# Designing a nanobody against a teleost C2 domain protein

The target is a C2 domain-containing protein from teleost fish, and the sequence may cover just one domain.

Target sequence: MNNNNMAALVPEIRGLHVDEDESRILRVKVIAGIGLAKKDILGASDPYTRLSLYDPVTGELVSLQTKTIKKTLDPKWNEEFYFKVHPRKHRLLLEVFDENRLVSVFSTL

The site lies mostly on strands, where the target's hydrophobic I25, V62, F81, Y82 and F83 sit among the charged D19, E79, E80 and K84.

Starting nanobody: QVQLVESGGGLVQVGGSLRLSCVVSGSISNSYLIGWYRQAPGKRREMVADIYSTGTAYYAGSVKGRFTISRDNAKKTSYLQMNNVKPEDTGVYYCRLIPQGDYWGQGTQVTVSS

The predicted pose of the binder on its target:
Amino acid sequence: MNNNNMAALVPEIRGLHVDEDESRILRVKVIAGIGLAKKDILGASDPYTRLSLYDPVTGELVSLQTKTIKKTLDPKWNEEFYFKVHPRKHRLLLEVFDENRLVSVFSTL
Amino acid sequence: QVQLVESGGGLVQVGGSLRLSCVVSGSISNSYLIGWYRQAPGKRREMVADIYSTGTAYYAGSVKGRFTISRDNAKKTSYLQMNNVKPEDTGVYYCRLIPQGDYWGQGTQVTVSS
Repeated sequence: MNNNNMAALVPEIRGLHVDEDESRILRVKVIAGIGLAKKDILGASDPYTRLSLYDPVTGELVSLQTKTIKKTLDPKWNEEFYFKVHPRKHRLLLEVFDENRLVSVFSTL
Repeated sequence: QVQLVESGGGLVQVGGSLRLSCVVSGSISNSYLIGWYRQAPGKRREMVADIYSTGTAYYAGSVKGRFTISRDNAKKTSYLQMNNVKPEDTGVYYCRLIPQGDYWGQGTQVTVSS
């Protein structure tokens, strides 16, 4: 799979909130994929986006995902997700899958 | 439109157990976290535990190993099981929807007595 070919994951990442216990809240809106690479010949693309919060030292903390939208290369998920984070310790990875095929990647933090 | 109602507070003896419930009314998505906080008189409100819709949970160090947070997404309910309670656990317990800081319950009093 090639990130540069097609995959356009359009996240909207809004700022962190200072919680009363001094944690930070990261809001991530997964808006759409645009022009995702088609799987093979006859396959309908059924994409979903997986969001993984992890610490590079200790591994994955939590994983959430959008609903799967059937038969599209231009999914419009418009789903919001919230993570309690330590911004300089944690990383957030977004991966667009069509079944088990990774189609696009976006990372932040 | 969104309301949280805590219940299950009361008097409990040191070393005893108590289970708190938080029922959320209104429309919420599975992307929200539910948190439990507590406040003793004269102290600032502190985090106790929070939980993702997946069941992944985090605890304050002072309660880890003694308290267990859970949630039932179908019932829009979170539970805080408090075991082996200590006098320091006395306070008003609140539940909260994260990310919205103003969605708090009214609180339920827990008093730990010897």

Numbering is sequential along each chain, not an antibody scheme, and residues belong to the binder unless marked as the target's. All structures, and all verdicts on whether a mutation strengthens, weakens or preserves binding, are computed rather than measured. Each candidate is made from the running best and compared with it, and only favorable ones carry forward.

## D50Q

D50 in CDR2 forms a salt bridge with target K84. What happens with glutamine there?

Prediction: The mutation is computed to be unfavorable. No reliable pose emerges, probably because the neutral amide leaves the target's lysine without a compensating charge.

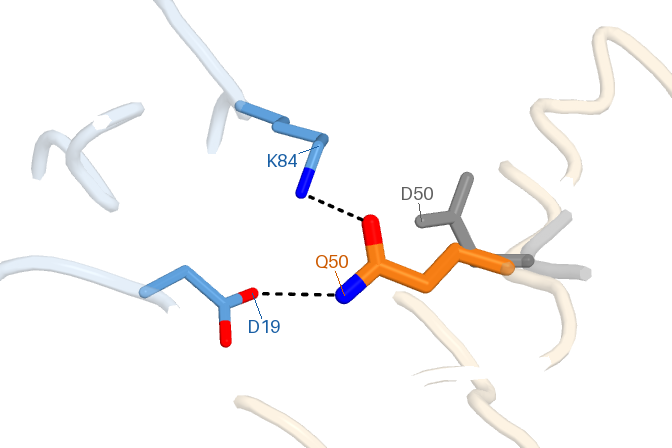
D50Q beside target D19 and K84, with the old side chain gray, the new one orange and target residues blue. Here and below, any dashes link polar atoms that lie close in one sampled model; the text follows the consensus of the predictions, so the two can differ.

## P99Q

P99 in CDR3 rests against target Y82. How does glutamine compare?

Prediction: P99Q is computed to be favorable and becomes the running best. The Q99 backbone hydrogen-bonds to target Y82. T54 gains contact with target L64 and Y58 with target L61, while L33 leaves target Y82. Removing proline frees the backbone and supplies an amide hydrogen, which may improve the loop's fit.

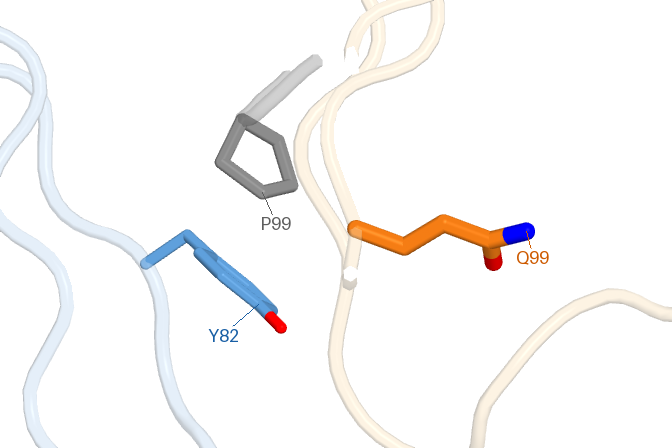
P99Q at target Y82, with the old binder laid onto the new pose.

## Y52M

Y52 in CDR2 lies against target V62 and F83 and hydrogen-bonds to the backbone of target K84. Can methionine stand in?

Prediction: This candidate is computed to be strongly unfavorable, with no dependable placement. Methionine is hydrophobic but lacks the flat ring and hydroxyl that likely anchor the loop.

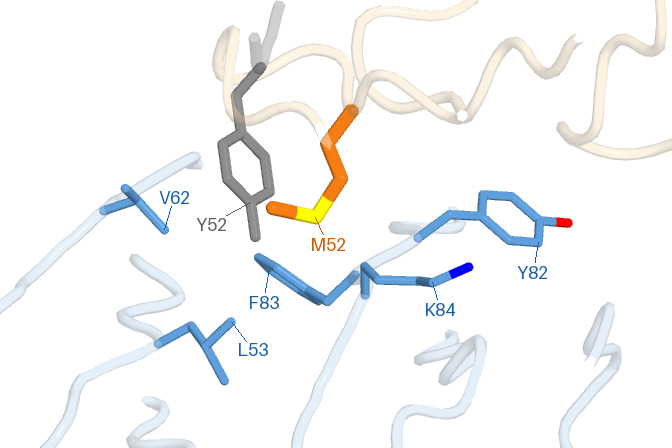
Y52M among target V62, F83 and K84.

## I98L, Q99P and Q100G

In CDR3, I98 contacts target I25 and Y82, and the Q99 and Q100 backbones hydrogen-bond to that tyrosine. What follows from changing all three?

Prediction: Together they are computed to be strongly unfavorable. L98 only grazes its partners, P99 trades the hydrogen bond for packing, G100 makes no lasting contact, and T54 leaves target L64. Rigid proline beside flexible glycine may reshape the loop, though no mutation is isolated.

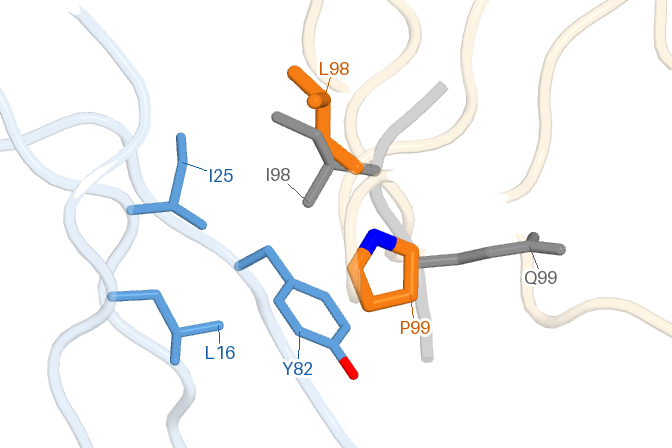
I98L and Q99P near target L16, I25 and Y82.

## Y52F and R96N

Y52 hydrogen-bonds to the backbone of target K84, and R96 in CDR3 forms a salt bridge with target D19. How do phenylalanine and asparagine fare?

Prediction: The pair is computed to be strongly unfavorable, and the nanobody cannot be placed with confidence. The hydroxyl and the positive charge vanish together, so either loss could be responsible.

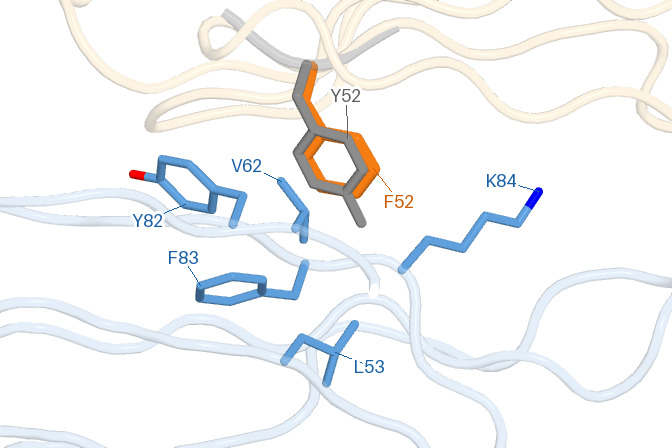
Y52F near target V62, F83 and K84, with the variant laid onto the earlier pose.

## Y52S

What if small, polar serine replaces the Y52 ring that meets target V62 and F83?

Prediction: Serine is computed to be strongly unfavorable, leaving the pose unresolved. It retains a hydroxyl, but is presumably too short to reach the target's backbone or cover the hydrophobic patch.

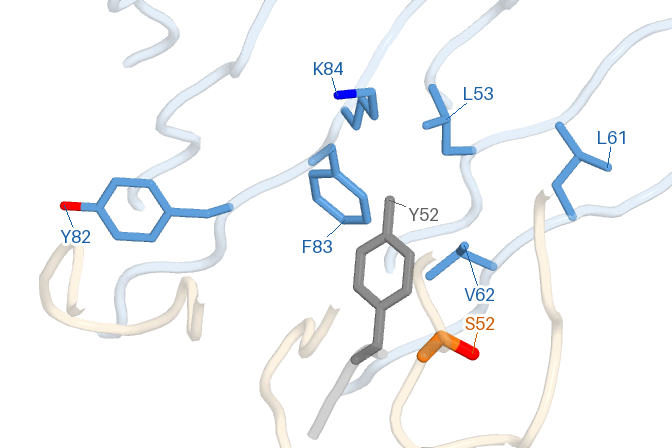
Y52S facing target V62, F83 and K84.

## S53Y and R96S

S53 in CDR2 has no stable target contact, whereas R96 pairs with target D19. What comes of enlarging the first and shrinking the second?

Prediction: The combination is computed to be unfavorable. Neither new residue holds a contact, although Q99 gains packing against target Y82. The lost salt bridge is a plausible cost, but S53Y may contribute.

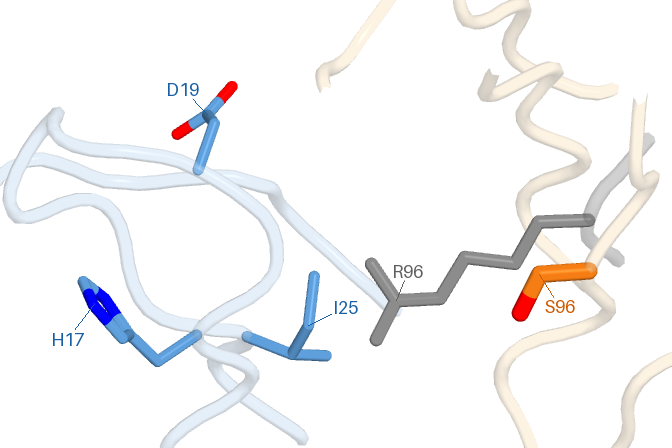
R96S near target H17, D19 and I25.

## T56V and Q99P

T56 in CDR2 sits against target V62, and the Q99 backbone bonds to target Y82. What do valine and proline do here?

Prediction: They are computed to be strongly unfavorable. V56 keeps the contact, P99 meets target L16 and Y82, and Y32 and L33 also reach that tyrosine. However, the hydrogen bond at 99 disappears, as do the contacts of T54 with target L64 and Y58 with target L61. These losses seem to outweigh the added packing.

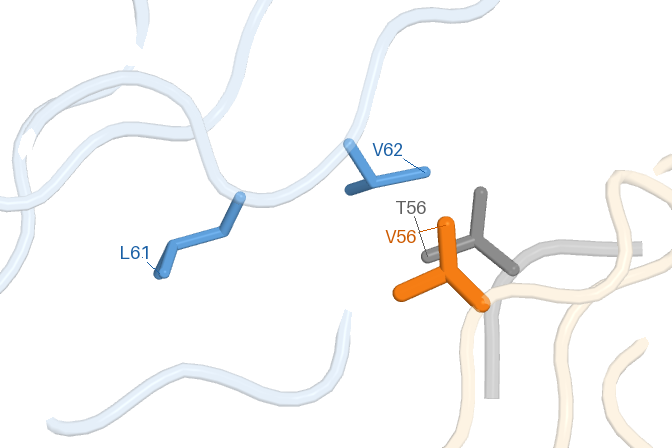
T56V beside target L61 and V62.

## N30L

N30 in CDR1 only brushes target K67. How does leucine do at this edge?

Prediction: N30L is computed to be unfavorable. Leucine finds no steady partner. The contacts explain little, though an exposed hydrophobic side chain may carry a cost.

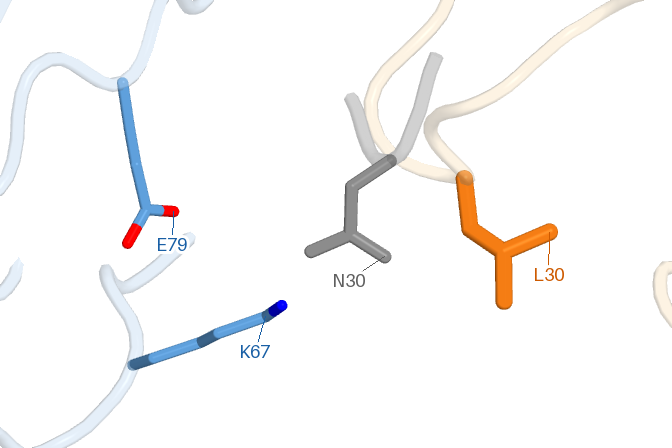
N30L near target K67 and E79.

## N30S and I98L

N30 skims target K67, while I98 presses on target I25 and Y82. What is the effect of serine at 30 with leucine at 98?

Prediction: This pair is computed to be favorable, and both mutations enter the running best. S30 has no stable contact, and L98 keeps both partners. S31 gains target L64 and a hydrogen bond to the backbone of target Q65, and L33 regains target Y82, while T54 and Y58 release target L64 and L61 respectively. CDR1 may be better seated, though neither mutation can be credited alone.

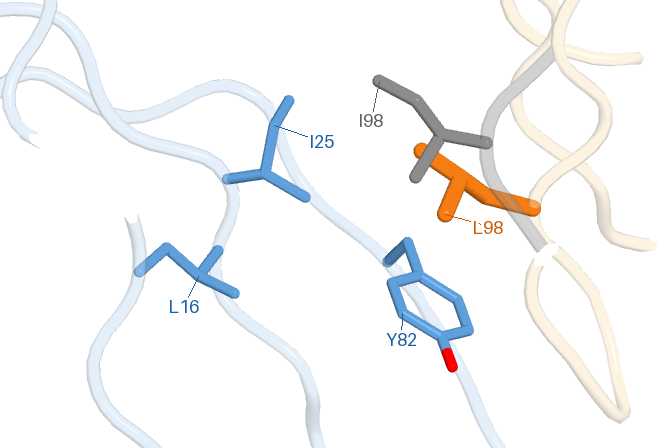
I98L among target L16, I25 and Y82.

## T56M, R96W and L98W

T56 now lightly touches target L61 and V62, R96 only grazes target I25, and L98 lies against target I25 and Y82. How does the site respond to methionine and two tryptophans?

Prediction: The set is computed to be strongly unfavorable, with no convincing pose. The bulky rings may crowd the surface around target I25.

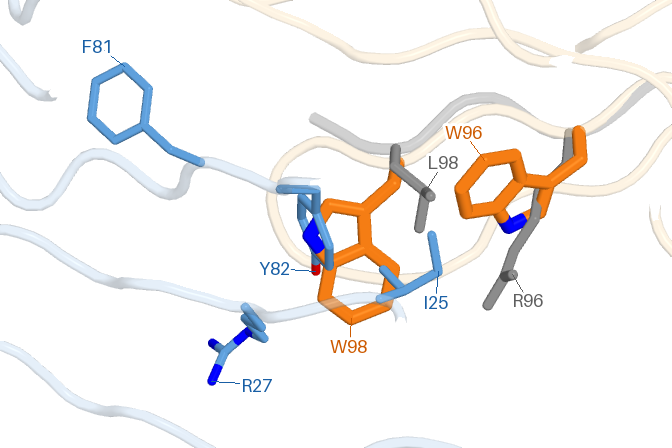
L98W and R96W near target I25 and Y82, with the variant laid onto the earlier pose.

## Y58L and G101E

Y58 in CDR2 currently lacks a steady contact, and G101 in CDR3 just reaches target E80 and Y82. What do leucine and glutamate bring?

Prediction: The result is computed to be unfavorable. L58 brushes target L61, E101 holds no contact, and the pose shifts. Y37, T54 and R96 engage target K84, L64 and D19 respectively, but S31 loses target L64 and Q65, and L33 loses target F83. Repulsion from target E80 or the loss of glycine's flexibility could drive the shift.

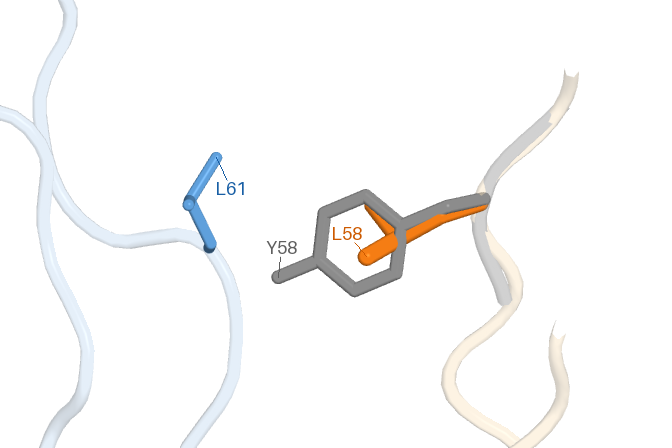
Y58L at target L61, with the old binder laid onto the new pose.

## L33R and Q99T

L33 in CDR1 nestles against target Y82 and F83, while Q99 now only skims target E80 and Y82. What happens with arginine and threonine?

Prediction: This candidate is computed to be strongly unfavorable, and its placement is uncertain. Burying a charge at a hydrophobic contact is a likely cause, although branched threonine may also disturb CDR3.

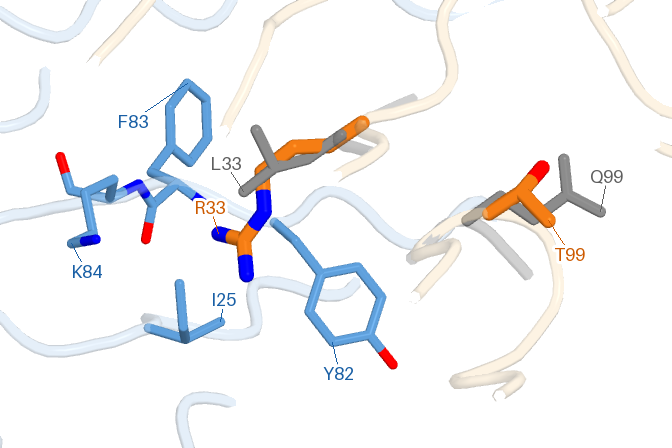
L33R and Q99T near target Y82 and F83, with the variant laid onto the earlier pose.

## G101N

G101 makes only glancing contact with target E80 and Y82. What does asparagine change?

Prediction: G101N is computed to be strongly unfavorable. N101 finds no lasting partner and the nanobody shifts. The Q100 backbone gains a hydrogen bond to target Y82, but S31 leaves target L64 and Q65, and L33 leaves target F83. Glycine may permit a loop shape that larger residues resist.

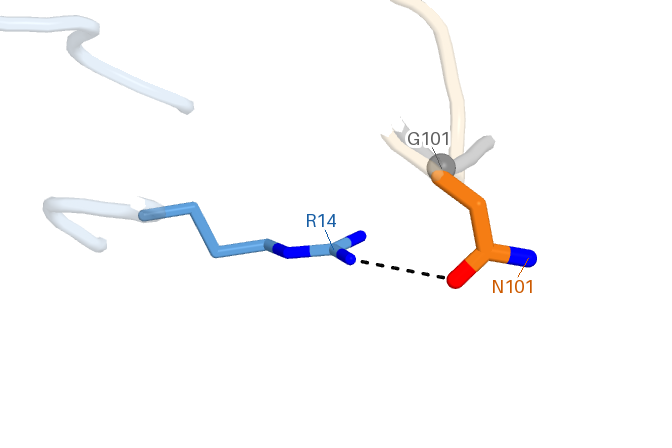
G101N with target R14, the old binder laid onto the new pose.

## Q99S

Q99 sits at the fringe of target E80 and Y82. How does the shorter serine compare?

Prediction: Shortening the side chain is computed to be unfavorable. S99 still grazes target Y82, but S31 loses target L64 and Q65, and L33 loses target F83. Glutamine may therefore help position the nanobody despite its light contact.

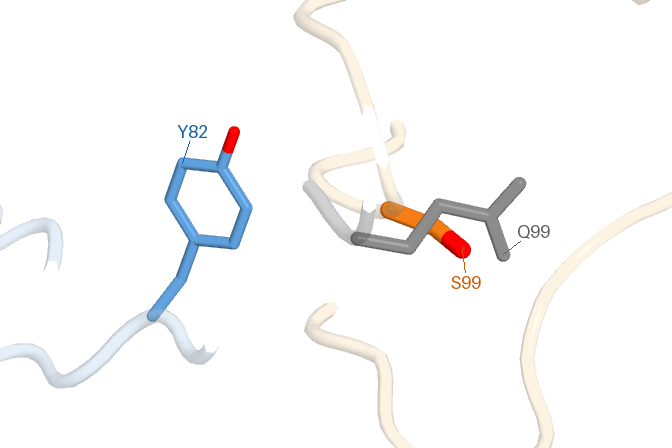
Q99S beside target Y82.

## S31T and L98I

S31 in CDR1 contacts target L64 and F81 and bonds to the backbone of target Q65, while L98 meets target I25 and Y82. What if both side chains branch next to the backbone?

Prediction: The two mutations are computed to be unfavorable. I98 keeps both partners, while T31 retains target F81 and bonds to the backbone of target E80. As the pose moves, Y37 gains target K84 and Y58 gains target L61, but L33 loses target Y82 and F83, and Q100 loses target E79. The lost aromatic packing may be the main cost.

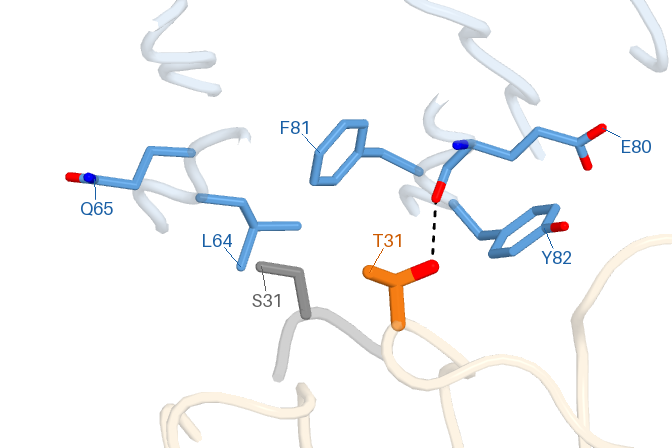
S31T among target L64, Q65, E80 and F81.

## D50L, T56V and Y58D

D50 forms the salt bridge to target K84, T56 brushes target L61 and V62, and Y58 has no steady partner. What results from changing these CDR2 positions together?

Prediction: The trio is computed to be favorable and becomes the running best. D58 takes over the salt bridge and, with L50 and framework M47, packs against target K84. V56 rests on target V62, while S31 loses its bond to target Q65. Lysine has a hydrocarbon stem and a charged tip, and this arrangement plausibly suits both, whereas D50Q removed the charge without replacing it. The individual contributions remain unresolved.

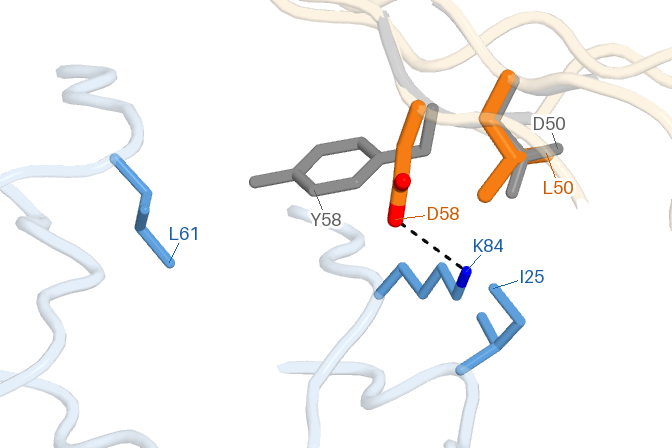
Y58D and D50L near target I25, L61 and K84.

## Y52F, Q99V and G101Y

Y52 contacts target V62, F83 and the K84 backbone, while Q99 and G101 lightly touch target E80 and Y82. How do more hydrophobic residues fare?

Prediction: Collectively they are computed to be strongly unfavorable, and no trustworthy pose appears. The missing hydroxyl at 52 and a more constrained CDR3 are both plausible causes.

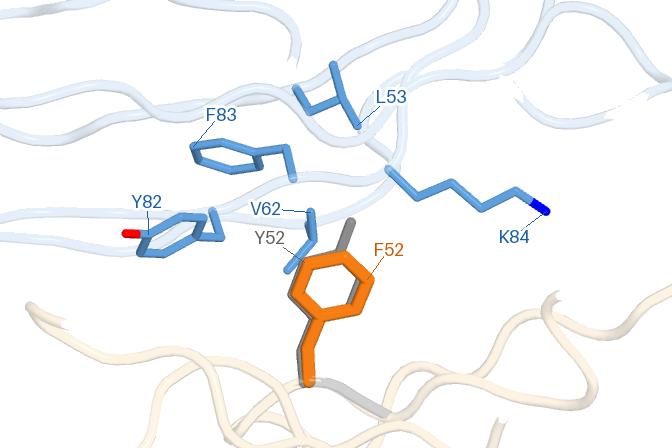
Y52F beside target V62, F83 and K84, with the variant laid onto the earlier pose.

## T54W

T54 in CDR2 now lies against target V62. What does tryptophan do in its place?

Prediction: T54W is computed to be strongly unfavorable. The nanobody has no well-defined placement, perhaps because the large ring cannot fit against the target's strand.

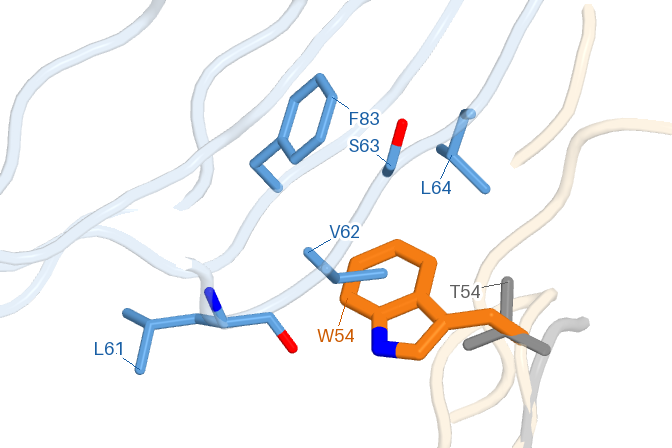
T54W near target V62, L64 and F83, with the variant laid onto the earlier pose.

## The final design

The overall best carries N30S, D50L, T56V, Y58D, I98L and P99Q. Relative to the start it is computed to be strongly favorable, with a confidently predicted interface.

Final sequence: QVQLVESGGGLVQVGGSLRLSCVVSGSISSSYLIGWYRQAPGKRREMVALIYSTGVADYAGSVKGRFTISRDNAKKTSYLQMNNVKPEDTGVYYCRLLQQGDYWGQGTQVTVSS

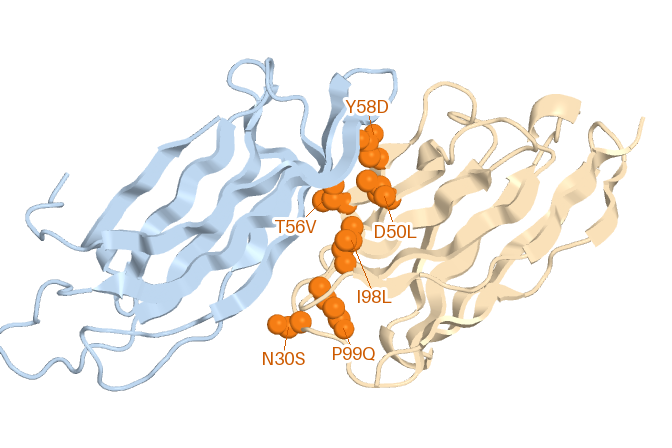
The final complex, with the target pale blue, the binder pale orange and side chains that differ from the start as orange spheres.

## What this target wants from a binder

The predictions favor an interface centered on target V62, Y82, F83 and K84. In CDR2, they favor tyrosine at 52 for its ring and hydrogen bond, compact T54 and V56 against target V62, and hydrophobic M47 and L50 with acidic D58 around target K84.

In CDR1, the preferred residues are small S31 against target F81 and hydrophobic L33 against target Y82 and F83. In CDR3, L98 covers target Y82 and Q100 engages target E79 and E80, while Q99 and G101 appear to support the pose.

The predictions argue against replacing Y52 or G101, placing leucine at 30, tryptophan at 54, or proline or serine at 99, and leaving target K84 without an acidic partner. Arginine at 33 and tryptophans at 96 and 98 also look risky, though that evidence comes only from combined mutations.